# Mutating a minibinder against the ADP-ribose pyrophosphatase YjhB

The target was the NUDIX-family ADP-ribose pyrophosphatase YjhB from Intrasporangiaceae.

Target sequence: MPTPADDADTADTDVGVEVVHRRAVRVVLLDERDHVLMIHGCDPRNPERTYWYSLGGGVEEGEDTREAAVREVWEETGLRLAPEELVGPLREDVVVFPFDGRQIHQEQVFFGARTTRFEAAPAAFEELEELSTITIDWLPGRALGQVAETVFPEFLAELVEDLVAREAATSAPTSQNWL

Starting minibinder: EKSEEEKLFDEMYEIYLEKREEGMTAKEVLLYLFSLFDENDDKFPPEYHFFFRKIVKYIIRKLQ

Co-folded model of the target and the binder:
């Protein structure tokens, strides 16, 4: 018949938090005026709460990070880059956040790239994406602190400066022997 | 084999289909999926938006 519940005390209770690992790439894409192409989004619950964030997406099976970055730029903007046109990594970091009772562990790598200015043409943008996405547009990369809305990541200005500095270094010899 | 992320996104797609079958609008389902982030903090971390947009793009791709 039924036995009494076996209430063994457990000293180890790590049940209940599933971790989901993902690898992502981000791209700091500058035009000839050092403007950076950004996604303009909003909080779908409070659409007056708006922000800007960088291009990017997940790394797919069989891709390296440069391949993923090229693919995501093409998918989001229509711009075709070669993996060799990417500069970096400029930054690597890990972000952790909750979703659906899980903990998402996102490893992400930032690359830079240079282009001439164009108008981005997102293919499926107007349908389901309109809930949280307003547009894709250019921000003044050398004056991001003057943008009234929140710009993510908080260190974006540092990445723009790094990309510009790397370009200048390839055009001017240094007094140090780094070759 | 599907990544951990793709398995999760497949789950979100299945939820999308189920709730649409139950009569919710596409916008109502997407708001439901967005509510799956922890919302106890008034902050709006950038990773929520980046991740959510990728879920939405995944759903759009699967619908086509």
């Amino acid at each position: 018949m039924p036995t009494p519940a076996d209430d063994a005390d457990t000293a180890d209770t790590d049940v209940g938090v599933e971790v989901v690992h993902r690898r992502a790439v981000r791209v700091v894409l500058l035009d000839e005026r050092d403007h950076v192409l950004m996604i303009h989004g909003c909080d779908p619950r409070n659409p007056e709460r708006t922000y800007w964030y960088s291009l990017g997406g997940g790394v797919e099976e069989g891709e390296d990070t440069r391949e993923a970055a090229v693919r995501e730029v093409w998918e989001e903007t229509g711009l075709r880059l070669a993996p060799e046109e990417l500069v970096g990594p400029l930054r690597e970091d890990v972000v952790v956040f909750p979703f659906d009772g899980r903990q998402i562990h996102q490893e992400q790598v930032f690359f830079g790239a240079r282009t001439t200015r164009f108008e981005a043409a997102p293919a499926a943008f107007e349908e389901l994406e309109e809930l949280s996405t307003i547009t894709i547009d250019w921000l003044p990369g050398r004056a991001l602190g003057q943008v009234a809305e929140t710009v993510f990541p908080e260190f974006l200005a540092e990445l723009v400066e790094d990309l510009v500095a790397r370009e200048a270094a390839t055009s001017a010899p240094t007094s140090q022997n780094w070759l | 084999e599907k990544s951990e992320e793709e398995k999760l996104f497949d789950e979100m797609y299945e939820i999308y289909l189920e709730k649409r079958e139950e009569g919710m609008t596409a916008k109502e389902v997407l708001l439901y999926l967005f509510s799956l982030f922890d919302e106890n903090d008034d902050k709006f971390p950038p990773e929520y938006h980046f991740f959510f947009r990728k879920i939405v793009k995944y759903i759009i791709r699967k619908l086509q």

All structures and binding outcomes here came from computational prediction, and none was measured.

## The faces of helices 1 and 3 and the loop before helix 3

E5R+F51L ranked worse than the starting design. In helix 1, Glu5 had formed a salt bridge with the target's Arg22, whereas Arg5 brought a like charge beside it and paired with target Glu60. In helix 3, Phe51 had nestled among the target's Arg22, Phe97, Phe99 and Ile104, and the smaller leucine lost Phe99 and Ile104. Either repulsion or poorer filling could have been responsible.

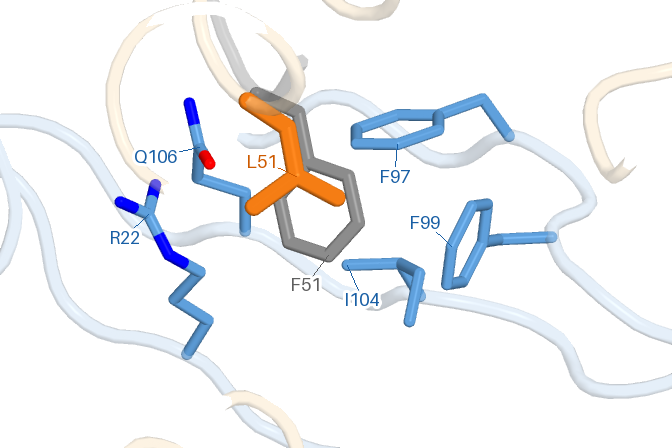
F51L near target Arg22, Phe97, Phe99 and Ile104, with the old side chain in gray, the new one in orange and target residues in blue. Throughout, dashed lines are the polar contacts of just the one model drawn; a bond that most other predictions lack is treated as absent in the text.

E4F+R53A was predicted to bind far worse. Phe4 traded a hydrogen bond to the backbone of target His21 for contact with Val20. Binder Arg53 had lain against the target's Ile39 and bridged Glu76 and Glu129, all beyond alanine's reach. Leaving those acids without this partner was a plausible cost, though the mutations were not separated.

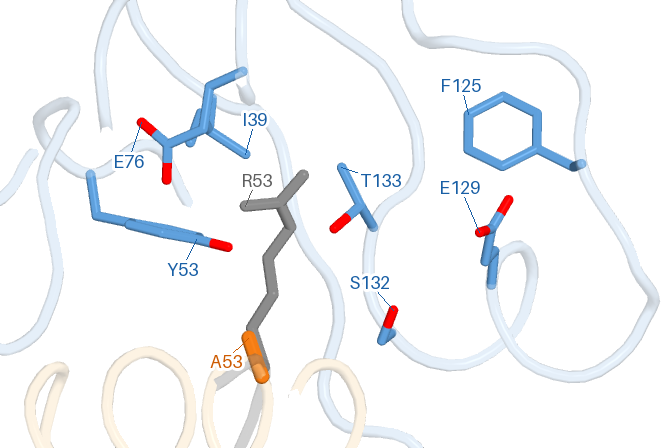
R53A with target Ile39, Tyr53, Glu76 and Glu129.

F44Y was predicted to be neutral. The binder's loop residue Phe44 had rested against target Asp43 and Tyr51, while tyrosine only grazed Asp43 and Arg49. The loosened contact apparently mattered little.

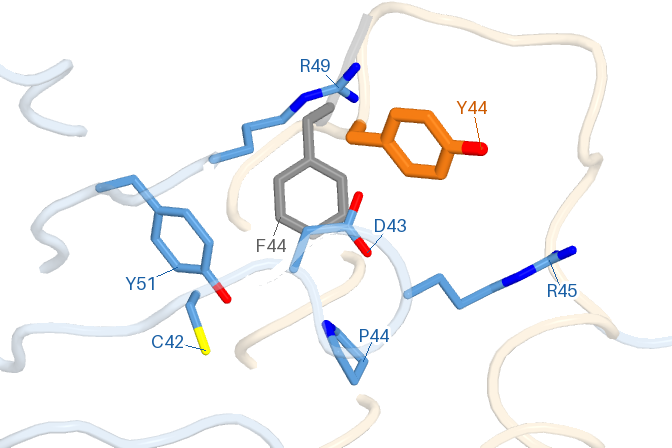
F44Y beside target Asp43, Arg49 and Tyr51.

L8Y also ranked about level with the starting design. The larger side chain kept this helix 1 position's contacts with target Phe99 and Arg102 and reached Ile104, but binder Glu4 lost its hydrogen bond to the target backbone. There seemed to be room for a ring, but no net reward.

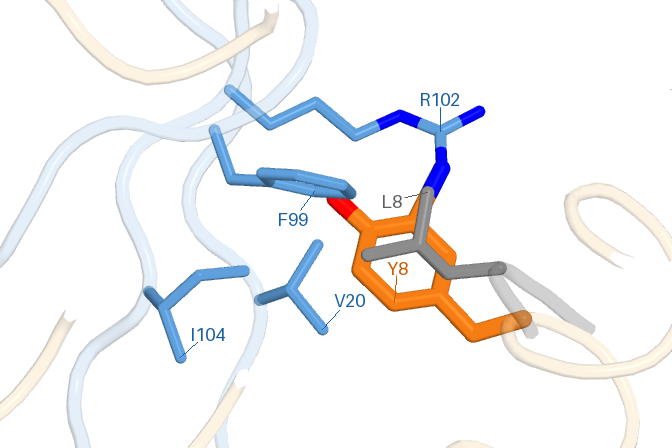
L8Y with target Phe99, Arg102 and Ile104.

The F52D+Q64V mutant was far less likely to bind, by the model, and could not be placed reliably on the target. Phe52 in helix 3 had touched target Ser132, while the binder's terminal Gln64 had no consistent contact. Putting a carboxylate near an already acidic stretch of the target seemed the likelier problem, but no contacts were available to check this.

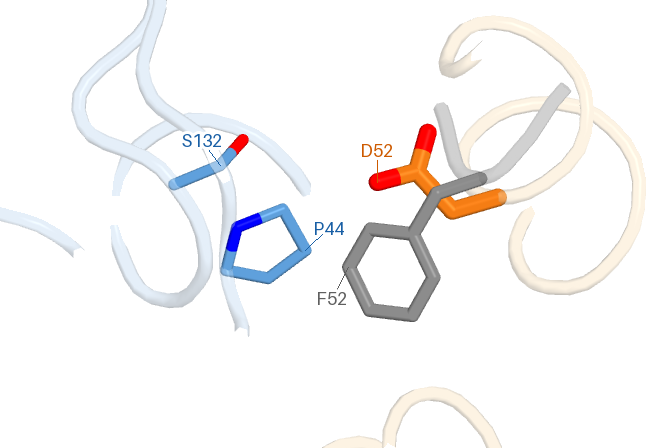
F52D with target Pro44 and Ser132.

## Helix 2 and its neighbors

F34M made no real difference to the ranking. Binder Phe34 had covered the target's Pro44 and Arg45. Methionine kept only the proline, suggesting that a flexible nonpolar side chain was enough here.

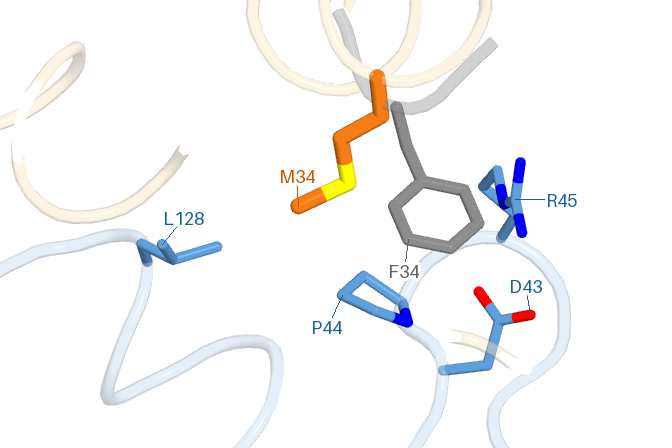
F34M next to target Pro44 and Arg45.

E5A+L30K was predicted to weaken binding greatly, and the model found no convincing arrangement for the complex. Alanine removed the charge that had paired with target Arg22. Lysine put a charge where binder Leu30 had met the target's Leu128 and Leu131, and burying a charge among leucines is generally costly. Neither mutation could be blamed alone.

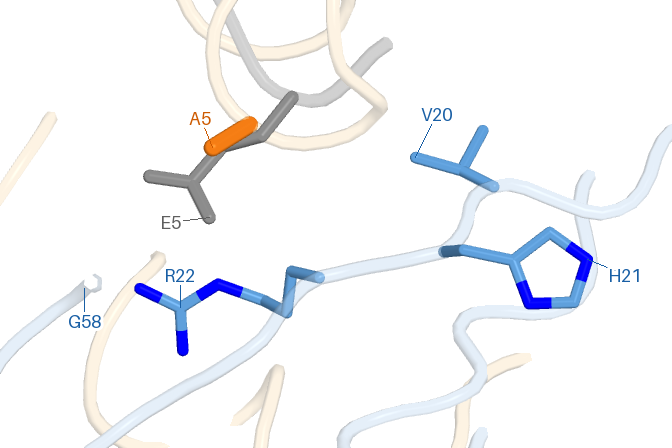
E5A, with the mutant laid onto the earlier design's pose, near target His21 and Arg22.

## The start of helix 3 and the surrounding rim

F50Q left predicted binding about unchanged. Binder Phe50 had occupied a site lined by target Ala24, Arg26, Tyr53, Gly56, Gly57 and Gln106. Glutamine covered less of it but hydrogen-bonded to Arg26 and the Gly56 backbone, while binder Lys54 lost its hold on target Gly56, Gly57 and Glu76. The new polar bonds may have offset the losses.

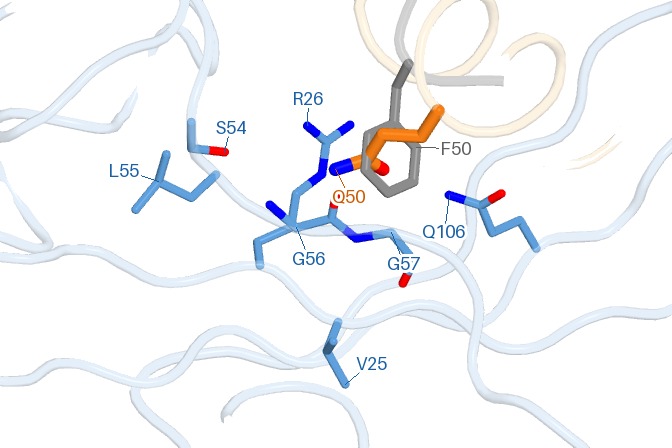
F50Q among target Arg26, Gly56, Gly57 and Gln106.

For L31F, the prediction was neutral. Leu31 in helix 2 had touched target Pro44 and Leu131, and phenylalanine kept Pro44 but exchanged Leu131 for Arg45. The extra bulk appeared to shift the contact without improving it.

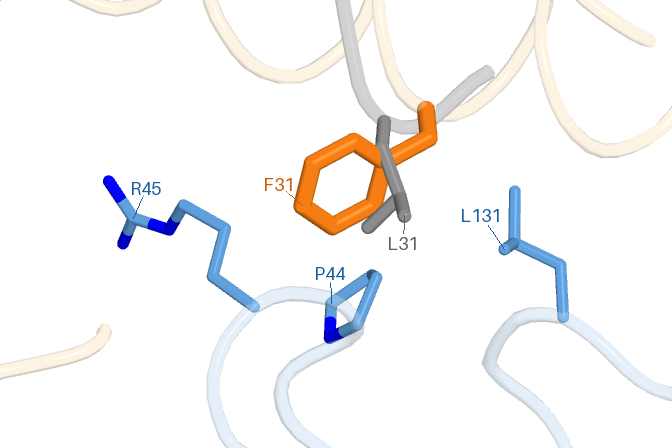
L31F with target Pro44, Arg45 and Leu131.

D42S+H49K ranked much like the starting design. Binder Asp42 had made no lasting contact, and Ser42 gained a backbone hydrogen bond to target Arg49. Binder His49 had sat against the target's Cys42, Tyr51 and Tyr53, hydrogen-bonding to Tyr51. Lysine kept Tyr53 and bonded to Ser132 instead, so the histidine's hydrogen bond looked replaceable.

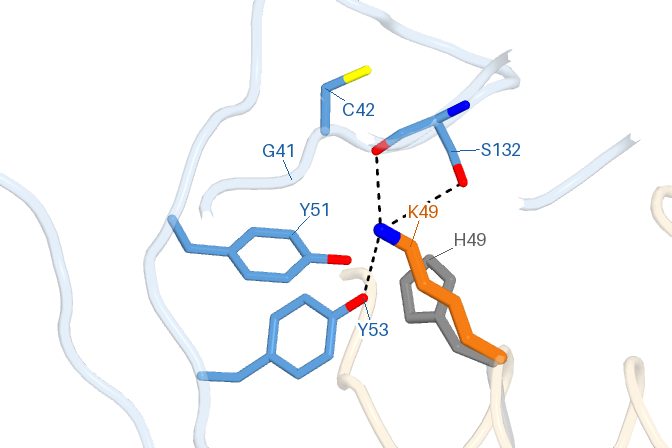
H49K, with the old binder laid onto the new pose, near target Cys42, Tyr51, Tyr53 and Ser132.

F44N+F51Y was about as likely to bind as the starting design, by the model. Binder Asn44 left target Asp43 and Tyr51 and only brushed the strand from Val95 to Phe97. Binder Tyr51 preserved the phenylalanine's contacts with target Arg22, Phe97, Phe99 and Ile104. Set beside the earlier leucine, this hinted that the site favored an aromatic ring.

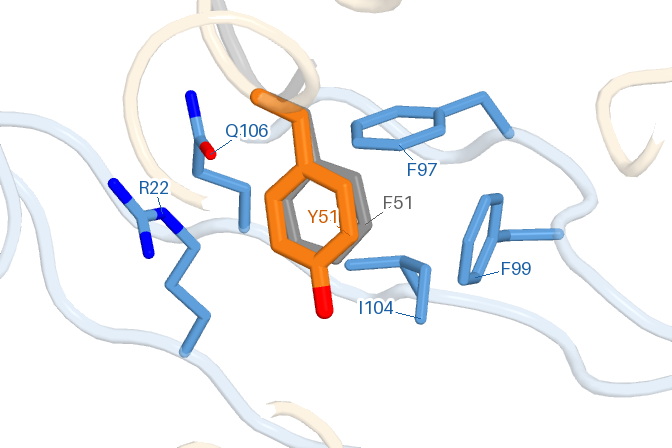
F51Y with target Arg22, Phe97, Phe99 and Ile104.

E39Q had no appreciable effect on predicted binding. The binder's loop residue Glu39 had formed a salt bridge with target Arg45, which glutamine hardly reached. That ion pair was probably worth little, as is common when water competes for both charges.

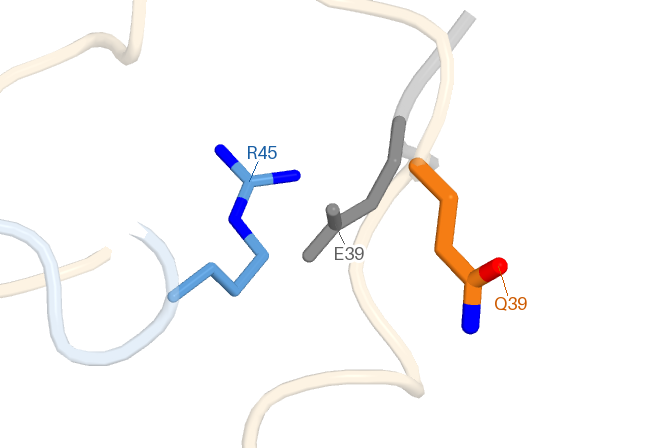
E39Q beside target Arg45.

F34Y+H49V was predicted to bind better and became the current lead. Binder Tyr34 kept the contacts with target Pro44 and Arg45. Val49 stayed against the target's Tyr51 and Tyr53 while giving up Cys42 and the hydrogen bond, and binder Phe52 gained contact with Pro44. A nonpolar side chain may have suited those tyrosine rings better than histidine, but the credit could not be divided between the mutations.

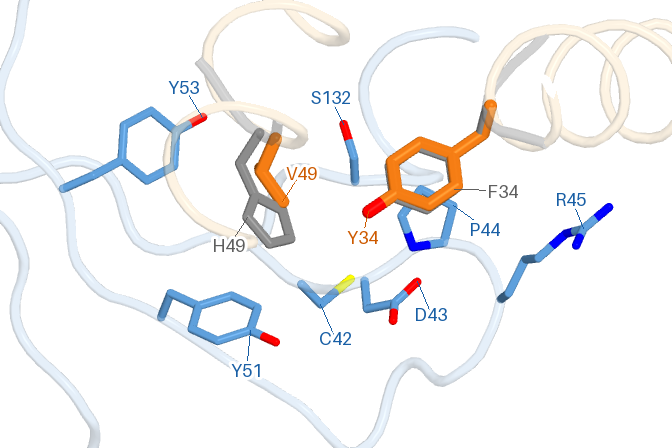
H49V and F34Y with target Cys42, Pro44, Arg45, Tyr51 and Tyr53.

Adding L31F+P46L to the current lead was predicted to be strongly deleterious. This time binder Phe31 kept target Leu131 and lost Pro44. Leu46 retained the proline's contact with target Phe152 and added Tyr53, while binder Phe50 lost Tyr53 and Phe52 lost Pro44 and Ser132. Since L31F alone had been neutral, suspicion fell on removing the rigid proline at the start of helix 3, although Phe31 now also had a different background.

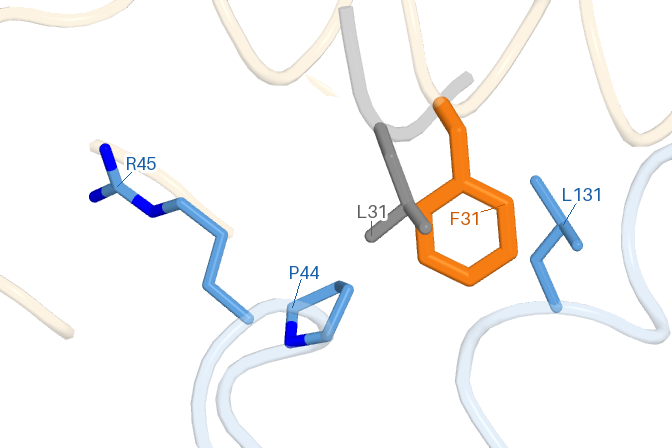
L31F near target Pro44, Arg45 and Leu131.

## Helix 3 at the acidic patch and the adjoining pockets

E47V+K54Y ranked far below the current lead. Binder Val47 touched target Val95 and Phe97 just as glutamate had. Binder Lys54, however, had bridged the target's Glu72 and Glu76, lain against Gly57 and hydrogen-bonded to the Gly56 backbone. Tyrosine made only glancing contacts, so the missing positive charge was the likelier cause.

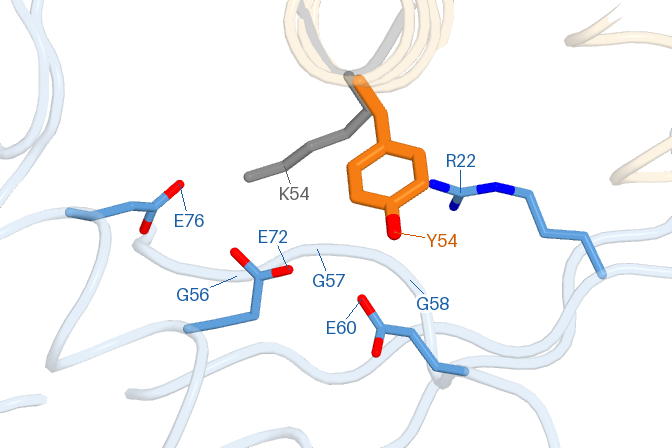
K54Y with target Gly56, Gly57, Glu72 and Glu76.

L36W+R53K was predicted to weaken binding. Trp36 in helix 2 still touched target Phe99 and Asp100, but the backbone hydrogen bond to Asp100 was gone. Binder Lys53 kept the salt bridge to target Glu76 and bonded to the Gly56 backbone, while losing arginine's hydrogen bond and contact with Thr133. Either loss could have mattered, and keeping the charge had not been enough to preserve the ranking.

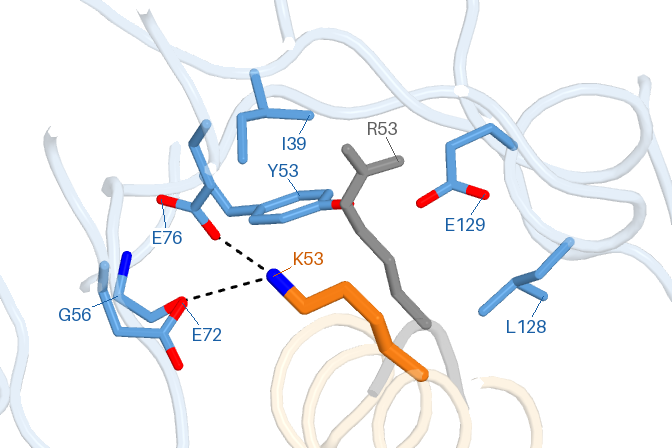
R53K with target Gly56, Glu72, Glu76 and Glu129.

V49L ranked better and took over as the current lead, with Tyr34 retained. Leucine kept valine's contacts with target Tyr51 and Tyr53 and extended to Gly41 and Cys42. As a lone mutation, it tied the gain to this position. It probably filled the pocket more fully than valine, without the cost of burying polar groups like those of histidine or lysine.

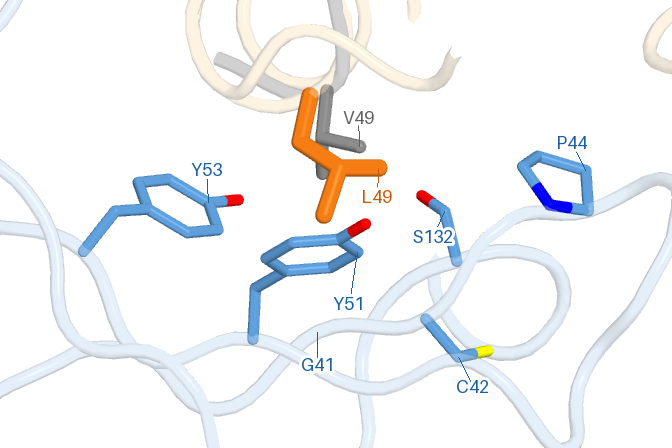
V49L among target Gly41, Cys42, Tyr51 and Tyr53.

With F50L, the binder was less likely to bind than the current lead, by the model. Leucine kept target Arg26, Tyr53 and Gly56 but lost Ala24, Gly57 and Gln106. Glutamine had been tolerated in the starting design, so size alone was an unlikely explanation. Leucine apparently offered neither the ring's broad coverage nor the amide's hydrogen bonds.

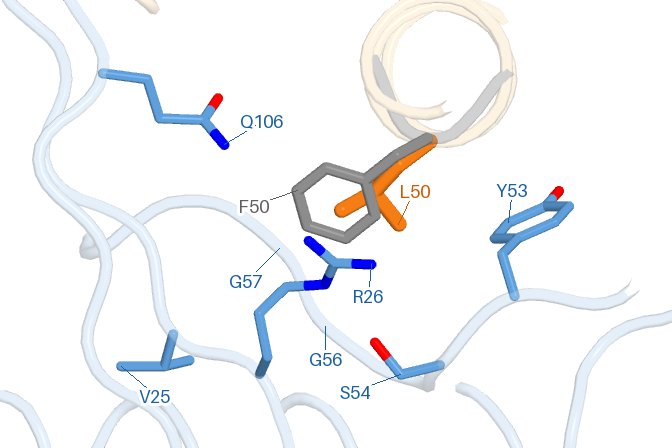
F50L with target Arg26, Tyr53, Gly56, Gly57 and Gln106.

## The interface as a whole

The best design was the V49L mutant, which differed from the start by F34Y+H49L. It ranked far better than the starting design and had a confidently predicted interface.

Final minibinder: EKSEEEKLFDEMYEIYLEKREEGMTAKEVLLYLYSLFDENDDKFPPEYLFFFRKIVKYIIRKLQ

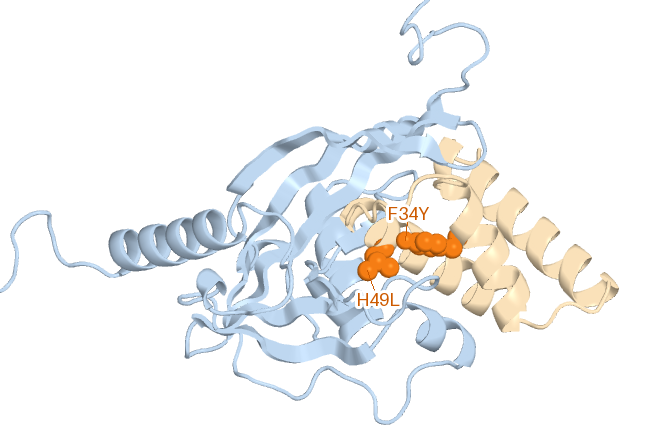
The final complex, with the target in pale blue, the binder in pale orange and the side chains that differ from the start as orange spheres.

The predictions favored an interface centered on helix 3. The clearest preference was for leucine at binder position 49, against the target's Gly41, Cys42, Tyr51 and Tyr53. Position 50 did well with phenylalanine or a hydrogen-bonding glutamine beside target Arg26 and Gly56, and worse with leucine. Evidence from paired mutations also pointed to an aromatic at binder position 51 against target Phe97, Phe99 and Ile104, and to the binder's Arg53 and Lys54 facing target Glu72, Glu76 and Glu129.

Around that core, the better-ranked designs kept binder Glu5 opposite target Arg22, Leu30 against target Leu128 and Leu131, Leu36 by target Phe99 and Asp100, and Pro46 and Phe52 in helix 3. Binder positions 8, 34, 39 and 44 tolerated the substitutions tried. The changes to avoid, as far as paired mutations could show, were removing the positive charges at the acidic patch, putting charges at binder positions 30 or 52, shrinking the ring at 51 and replacing the proline at 46.